A protein surface that mixes acidic and basic side chains with scattered hydrophobic ones poses an awkward problem: a binder has to cover the nonpolar parts while leaving each nearby charge with either a partner or access to water. The target here, a deacetylase from Chloroflexota, presents such a surface across helices and loops.

Target sequence, possibly a single domain of the protein: MNILAFFAHPDDETMLCGGTLALLARAGAQVHLLIATRGEGGENGDPPVCPREKLGEVRAEEMRCAAEKLGAASLRFLSYVDPLVGPDDTLYAFTEDEETLVSELIEVLQSVHAEALISHGSNGEYGHPAHRLCHRAARKAIERLGTRALLFYTIQAAHPEHPRPRLANPQDPAHLILDTRSVHEVKVAAALCHRTQHALFVRNTSRELGCPVTVPEVIRDWESLHRVYPAVTRLPVEDRLAILLKSTGCARDPDKP

Starting design, a 63-residue minibinder: MSERNRYELVFAGRVFARVSPEAPDLLAAAERQARDFAHGHSLNPRLFRVRRNARGQWELVRR

Predicted starting complex, target first:
Amino acid sequence: MNILAFFAHPDDETMLCGGTLALLARAGAQVHLLIATRGEGGENGDPPVCPREKLGEVRAEEMRCAAEKLGAASLRFLSYVDPLVGPDDTLYAFTEDEETLVSELIEVLQSVHAEALISHGSNGEYGHPAHRLCHRAARKAIERLGTRALLFYTIQAAHPEHPRPRLANPQDPAHLILDTRSVHEVKVAAALCHRTQHALFVRNTSRELGCPVTVPEVIRDWESLHRVYPAVTRLPVEDRLAILLKSTGCARDPDKP
Amino acid sequence: MSERNRYELVFAGRVFARVSPEAPDLLAAAERQARDFAHGHSLNPRLFRVRRNARGQWELVRR
């Protein structure tokens, strides 16, 4: 099964759905990664891993490391440059030309003969405009292709099993819940590849707890997916992505509506 | 004071929860509270365990 995973920045693929991608690769899927930017506007580590001028090059190497750990079949970058964070921590999208991005995404979907697309949630996870741009581009690409044979799934879907689902998108109800424990070490190894981002990964948890924590300590061993297209209330038995994930013994339908 | 400690859960020197004195298994109740705490802060609960500290509290510690 050919799958395209499309994300805005290096690390999104690992932190948002690295366990899902590793399970798919283990089950024999061809997982193709498409990353829109090299994350040039992001952090360069604390302490710095590299000079800011080298960040795009370093993060491209980090992304290659993570793609190999996850078992990806290929990795491609688009030509967009990730903008710097604004003076008040304002985040920006990487382009105003959504139509060109949609055309490029369609071209990549066709070039890898994609049967499923996995990308950012409808809320951009924490409202990141680049993540929301990728989500809108994915929706438009699916609409223009007009085929029911191409599935579109999003990450960090909402489910009732967590008392504090603060990272889940409440507008995207989960259709699949994954136990990623069998690939946890793979996900941790991929996260460790993103050396420039380690300080970011642990910052919020460390602040909440008032003590330092490590990257392995903040890597979750469960994930959740929402099917955007074709739209459903419940997954049909013929959903090829769900069949493949369930064949690992690690995926299930939600217990509650 | 020291009897109240028997029911407190701590992490990094801060009390984050208490188990019921009525719980039939204090260790099991402490483990459940520790798991919920770790999960709520995006920590992997399997990398942690609870133990009694020198003050008699349930301390959440790394494995």
């Amino acid at each position: 099964m050919n799958i395209l995973a499309f994300f805005a920045h290096p690390d999104d693929e690992t932190m948002l759905c690295g366990g899902t991608l590793a399970l798919l690769a283990r089950a024999g899927a061809q997982v193709h990664l498409l990353i829109a930017t090299r994350g040039e506007g992001g952090e360069n580590g604390d302490p710095p891993v590299c000079p800011r001028e080298k960040l795009g090059e370093v993060r491209a190497e980090e992304m290659r490391c993570a793609a190999e750990k996850l078992g990806a079949a290929s990795l491609r970058f688009l030509s967009y440059v990730d903008p710097l964070v604004g003076p008040d921590d304002t985040l920006y999208a990487f382009t105003e030309d959504e139509e060109t991005l949609v055309s490029e995404l369609i071209e990549v979907l066709q070039s890898v003969h994609a049967e499923a697309l996995i990308s950012h949630g409808s809320n951009g996870e924490y409202g990141h405009p680049a993540h929301r741009l990728c989500h809108r581009a994915a929706r438009k690409a699916i609409e223009r292709l007009g085929t029911r044979a191409l599935l579109f799934y999003t990450i960090q879907a909402a489910h009732p099993e967590h008392p504090r689902p603060r990272l889940a998108n409440p507008q995207d109800p989960a259709h699949l819940i994954l136990d990623t424990r069998s690939v946890h070490e793979v996900k941790v190894a991929a996260a460790l590849c993103h050396r420039t981002q380690h300080a970011l990964f642990v910052r919020n948890t460390s602040r909440e707890l008032g003590c330092p924590v490590t990257v392995p300590e903040v890597i979750r061993d469960w994930e959740s997916l929402h099917r955007v297209y074709p739209a459903v209330t419940r997954l049909p038995v013929e959903d090829r992505l769900a069949i493949l994930l369930k064949s690992t013994g690690c995926a299930r339908d939600p217990d509650k509506p | 004071m020291s009897e109240r400690n028997r029911y407190e859960l701590v992490f990094a020197g801060r009390v984050f929860a208490r188990v019921s004195p009525e719980a039939p298994d204090l260790l099991a109740a402490a483990e459940r509270q520790a798991r919920d705490f770790a999960h709520g802060h995006s920590l992997n609960p399997r990398l942690f365990r609870v133990r009694r500290n020198a003050r008699g509290q349930w301390e959440l510690v790394r494995r």

Every structure, ranking and statement about binding here comes from computation, with no experiment behind it. Each variant is made from, and compared with, the best design so far, called the working design. At the outset, the binder has no reliable placement on the target.

## Variant 1: R62A

R62A, in the binder's fourth strand, ranks lower than the starting design. The replacement trims a long, positive side chain to a methyl group, but neither version docks with confidence, so contacts cannot explain the drop.

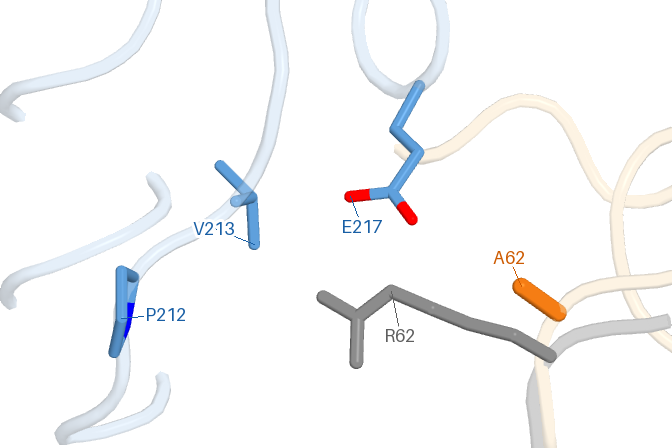
R62A near target P212, V213 and E217, with the old side chain in gray, the new one in orange and target residues in blue. Only one of the repeated predictions is pictured each time, with dashes for its possible hydrogen bonds; some don't hold up in repeat predictions, and the text doesn't count them.

## Variant 2: F11Y, A12G, N44Q

Combining F11Y in the first strand with the loop replacements A12G and N44Q lowers the ranking. Together they add a hydroxyl, loosen the backbone and lengthen an amide side chain. The pose stays uncertain, and their effects cannot be separated.

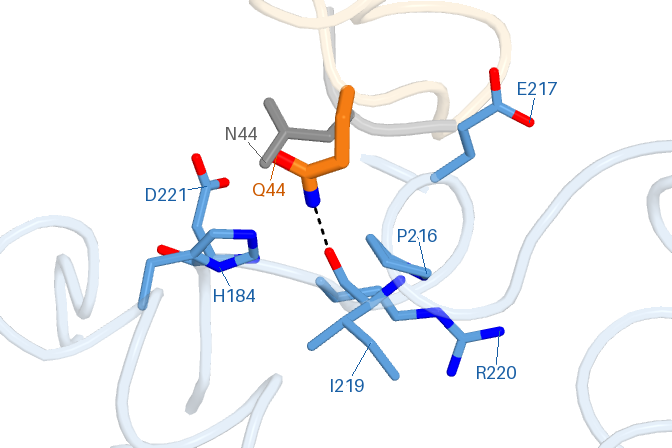
N44Q with target E217, I219, R220 and D221.

## Variant 3: L43F

The loop replacement L43F also ranks lower. Phenylalanine keeps the position hydrophobic but is larger and flatter than leucine. Shape may matter here, though there is no dependable pose in which to check the fit.

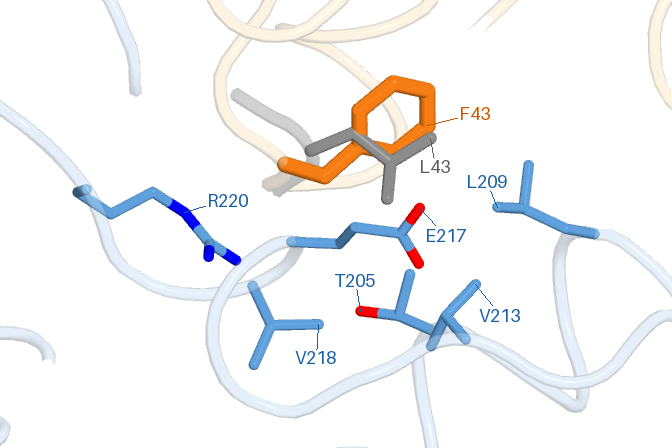
L43F among target T205, L209, V213 and E217.

## Variant 4: A12I, F48E, R62M

With A12I in a loop, F48E in the third strand and R62M in the fourth, the binder ranks about the same. Its placement remains unresolved, so the tie says little about what these positions would tolerate in a formed interface. The starting sequence is still the working design.

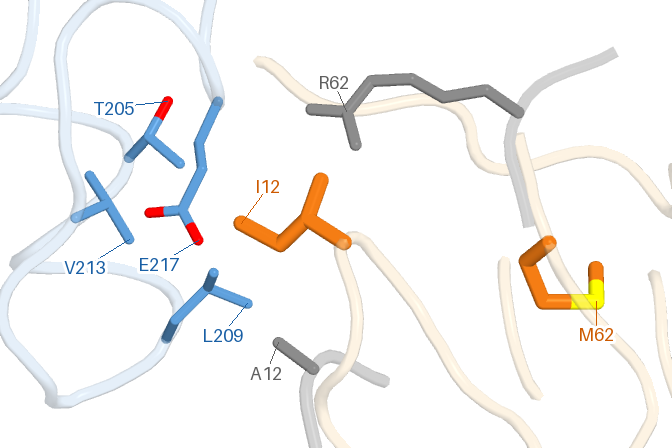
A12I and R62M, with the old binder laid onto the new pose near target L209, V213 and E217.

## Variant 5: H39N

H39N, in the binder's second helix, ranks higher and becomes the working design. The complex now has a confident pose, in which binder N39 rests against target P163 and makes a backbone hydrogen bond to target R164. The smaller amide may fit beside this target loop more easily than a histidine ring, although there are no trustworthy H39 contacts to compare.

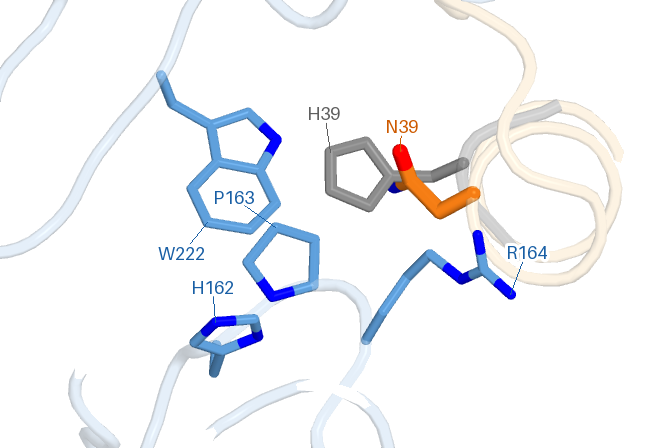
H39N beside target H162, P163, R164 and W222.

## Variant 6: H41V

H41V, in the same helix, leaves the ranking essentially unchanged and is not kept. Binder H41 hydrogen-bonds to target E208 and lies against target L209. Valine gives up that bond but packs against both residues, and the backbone hydrogen bond to target T205 persists. The added packing plausibly offsets the lost polar contact.

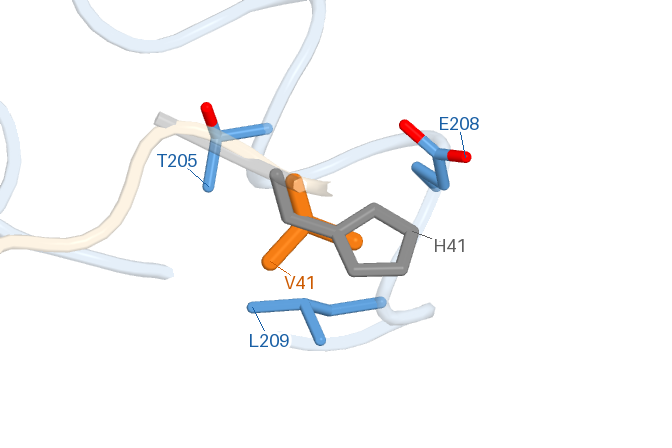
H41V facing target T205, E208 and L209.

## Variant 7: A12V, H41L, F48A

This variant carries A12V, H41L and F48A, and ranks far lower. In the working design, binder A12 only grazes target C211, H41 engages target T205, E208 and L209, and F48 lies against target E217. After the replacements, no reliable pose remains. Removing the F48 ring is a plausible cause, but this variant cannot distinguish it from the other two changes.

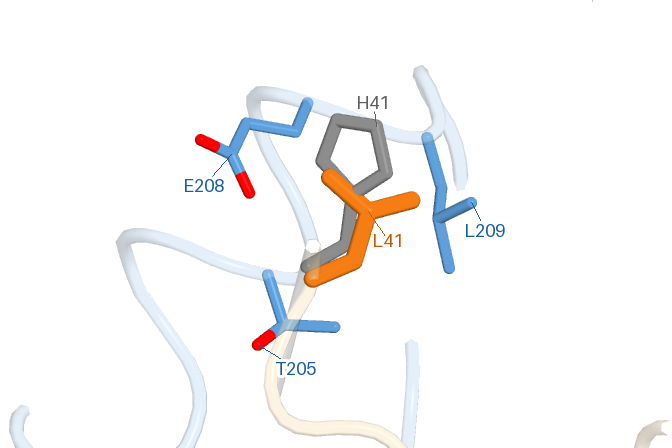
H41L alongside target T205, E208 and L209.

## Variant 8: F11M

F11M in the first strand ranks lower. The binder's phenylalanine spans target L209 and C211, whereas methionine reaches only L209. Both side chains are hydrophobic, which suggests that a broad, rigid ring covers this patch better than a flexible chain.

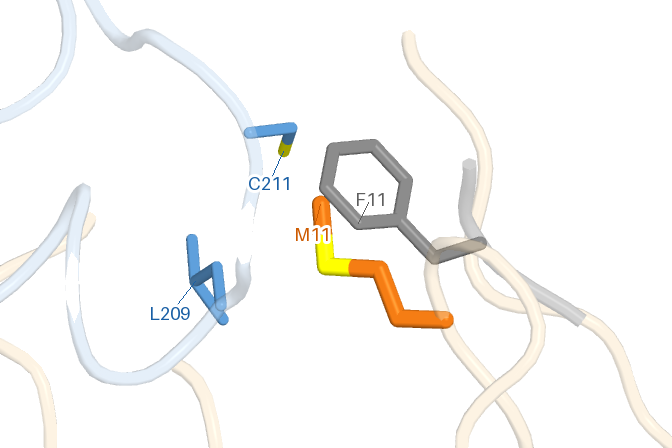
F11M next to target L209 and C211.

## Variant 9: F11Y, N39L, L47I

Making F11Y, N39L and the loop replacement L47I together sends the ranking far lower. The binder loses its defined pose, in which F11 meets target L209 and C211, N39 meets target P163 and R164, and L47 meets target E217. Variant 5 makes the loss of asparagine a reasonable suspect, but all three replacements alter interface residues.

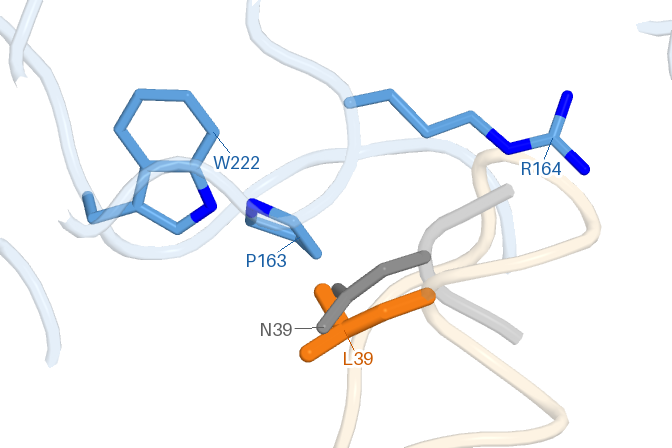
N39L with target P163, R164 and W222.

## Variant 10: F48H

On its own, F48H ranks far lower. Binder F48 packs against target E217, and with histidine the complex can no longer be placed with confidence. A smaller, more polar ring appears to be a poor substitute, whether at the interface or in supporting the binder's own fold.

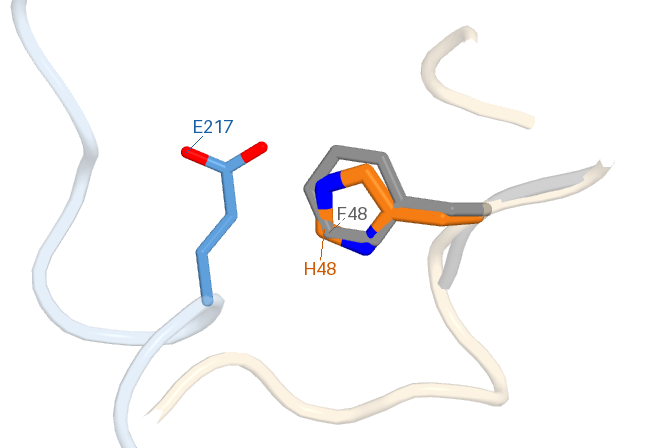
F48H and target E217.

## Variant 11: R46I

The loop replacement R46I ranks far lower as well. Binder R46 has mixed surroundings: it forms a salt bridge with target D221 while pressing against the like-charged target R181. Isoleucine removes the repulsion but offers D221 no polar partner, which may be why the pose becomes uncertain.

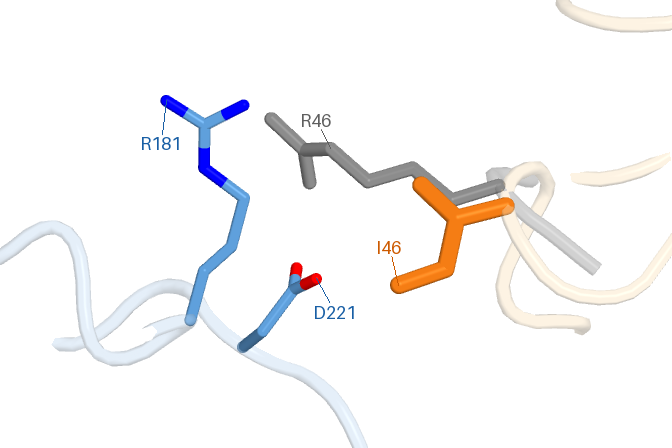
R46I near target R181 and D221.

## Variant 12: A12R, H41V, S42G

Together, A12R, H41V and the loop replacement S42G rank higher, and all three enter the working design. Where binder A12 only brushes target C211, R12 packs against it, hydrogen-bonds to the backbone of target P212 and forms a salt bridge with target E217. V41 behaves as in variant 6. G42 gives up serine's hydrogen bond to target R164 and makes only glancing contact.

Elsewhere, binder L43 gains a backbone hydrogen bond to target R220, and R46 gains a salt bridge with target D179. Binder F11 loses touch with target C211, and R62 loses its bond to the P212 backbone. Since H41V alone is neutral, the gain probably comes from the reach of arginine, the backbone freedom of glycine, or both.

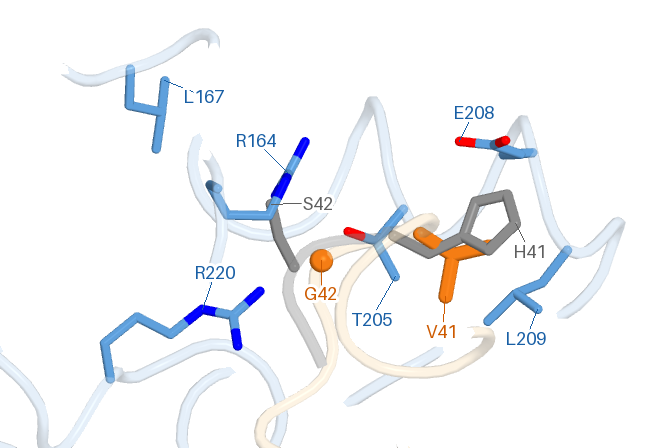
H41V and S42G amid target R164, T205, E208, L209 and R220.

## Variant 13: R46N

R46N ranks far higher and is carried forward. The binder gives up arginine's salt bridges with target D179 and D221, along with its close approach to the positive target R181. Asparagine simply hydrogen-bonds to D221. Binder R12 also stops packing against target C211. Read alongside R46I, the result suggests that this position benefits from a polar partner for D221 that brings no positive charge toward R181.

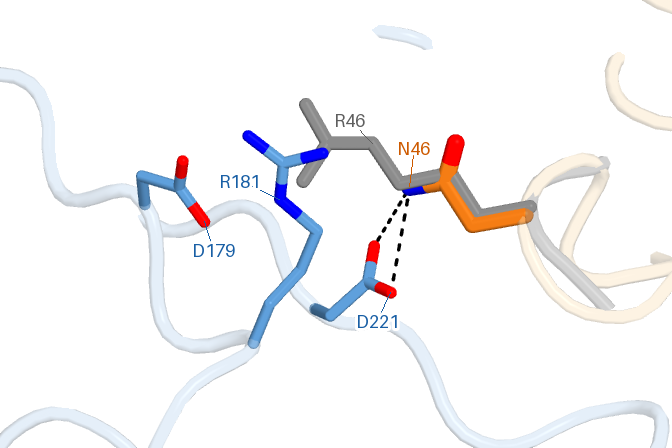
R46N with target D179, R181 and D221.

## Variant 14: F48I

With F48I, the design ranks far lower. Phenylalanine lies against target E217, while isoleucine finds no stable contact with the target. The effects spread: binder R12 regains target C211 but loses its links to target P212 and E217, and binder N39 loses its backbone hydrogen bond to target R164. Hydrophobicity alone seems insufficient, and the ring may help seat the wider interface.

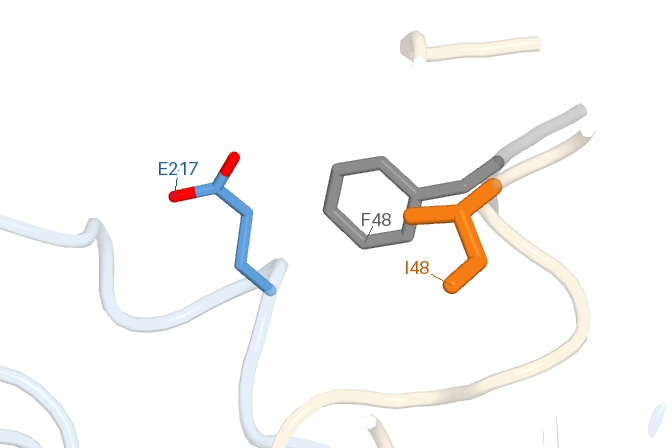
F48I beside target E217.

## Variant 15: V41H

Restoring histidine through V41H gives about the same ranking, so the working design keeps valine. The hydrogen bond to target E208 returns in place of packing, while the contacts with target T205 and L209 hold. Binder R12 and R62 add packing against target C211 and E217, respectively, with no evident benefit. Histidine and valine are thus comparable here in two different backgrounds.

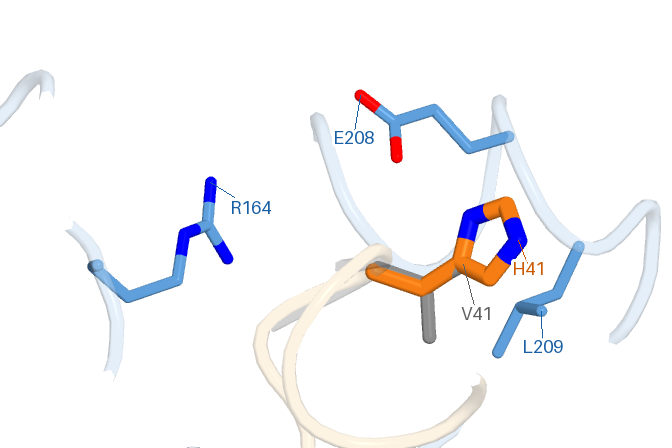
V41H near target R164, E208 and L209.

## Variant 16: F48K

F48K ranks far lower than the working design. Lysine exchanges the ring's packing against target E217 for a salt bridge, but binder L47 loses its contact with that glutamate and binder R62 loses its own salt bridge to it. The new charge pair apparently displaces existing interactions. As with histidine and isoleucine, the missing feature may be a broad, nonpolar face.

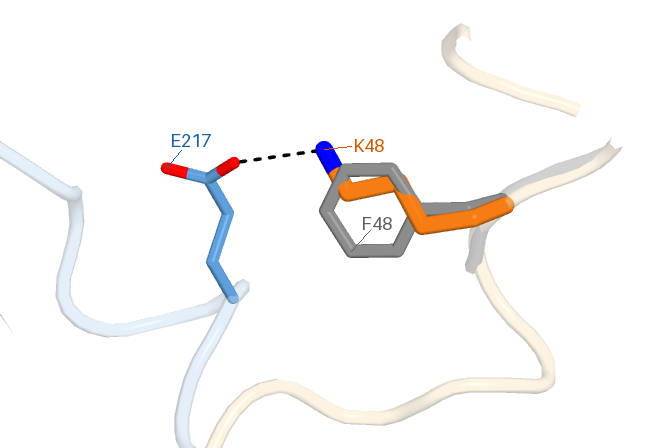
F48K next to target E217.

## Variant 17: R14M, F37L, L43N

R14M in the second strand, F37L in the second helix and L43N in a loop jointly rank far lower. In the working design, all three binder positions converge on target L209: R14 hydrogen-bonds to its backbone, while F37 and L43 pack against it. L43 also contacts target T205, V213, E217 and R220. The variant has no credible pose, possibly because this largely nonpolar cluster is disrupted, though no single replacement can be blamed.

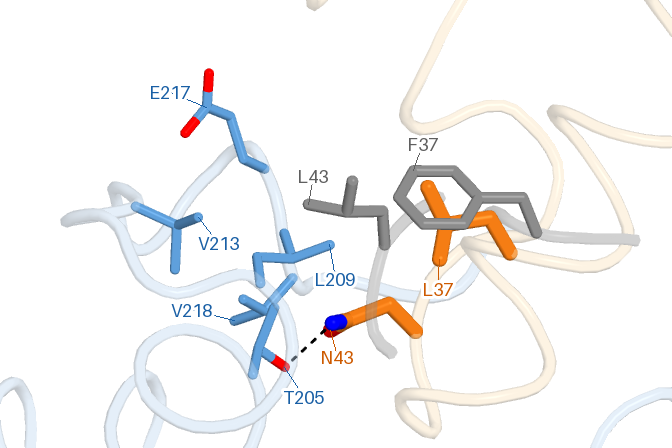
L43N and F37L among target T205, L209, V213 and E217.

## Variant 18: N46K

The ranking is far lower with N46K. In place of asparagine's hydrogen bond, lysine forms a salt bridge with target D221, but it also puts positive charge back beside target R181. Binder N44 loses its hydrogen bond to D221 too. Both arginine and lysine trail asparagine here, supporting the inference that a long, positive side chain costs more than its salt bridging returns.

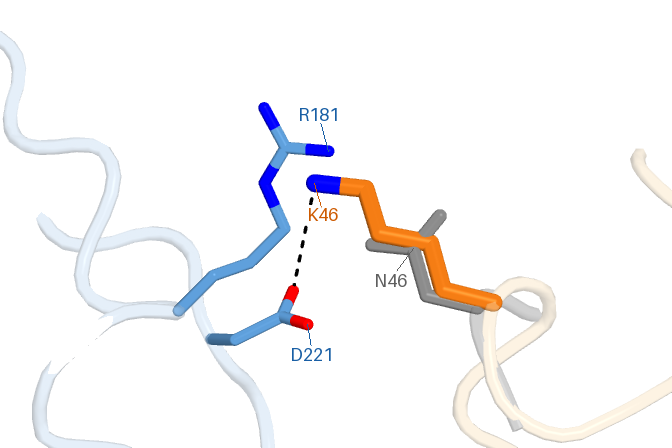
N46K alongside target R181 and D221.

## The final design

The best design overall is variant 13, which ranks far higher than the start and has a confidently predicted interface. It carries A12R, H39N, H41V, S42G and R46N.

Final sequence: MSERNRYELVFRGRVFARVSPEAPDLLAAAERQARDFANGVGLNPNLFRVRRNARGQWELVRR

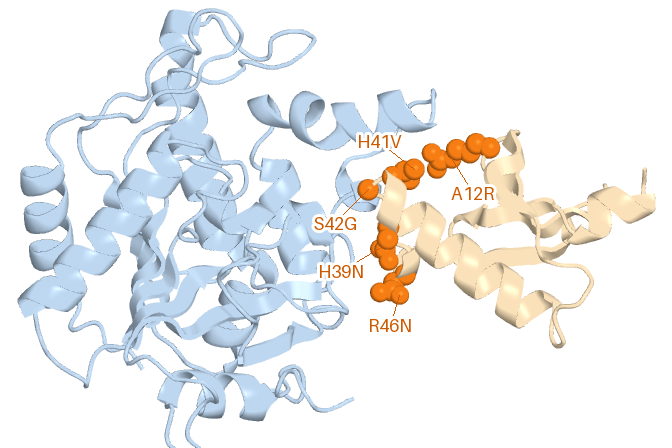
The whole final complex, with the target in pale blue, the binder in pale orange and side chains that differ from the start as orange spheres.

## What this target wants

Around target L209, the predictions favor nonpolar cover from binder F11, F37 and L43, with R14 bonding to the target backbone. Phenylalanine is preferred over methionine at position 11, while neighboring interface position 41 accepts valine or histidine. At target P163 and R164, asparagine is the favored residue for binder position 39.

Around target E217, the modelled interface combines packing from binder L47 and F48, salt bridges from R12 and R62, and a backbone hydrogen bond from N44. Arginine at 12 and glycine at 42 are favored as part of one combination, with their separate contributions unresolved. At target D221, the predictions favor short, neutral amides, supplied by binder N44 and N46, with the clearest evidence at 46.

For predicted binding, the main things to avoid are a positive side chain or a nonpolar one such as isoleucine at 46, and the loss of phenylalanine at 48. At both positions, the predictions favor a well-fitting neutral residue even over one that makes a salt bridge.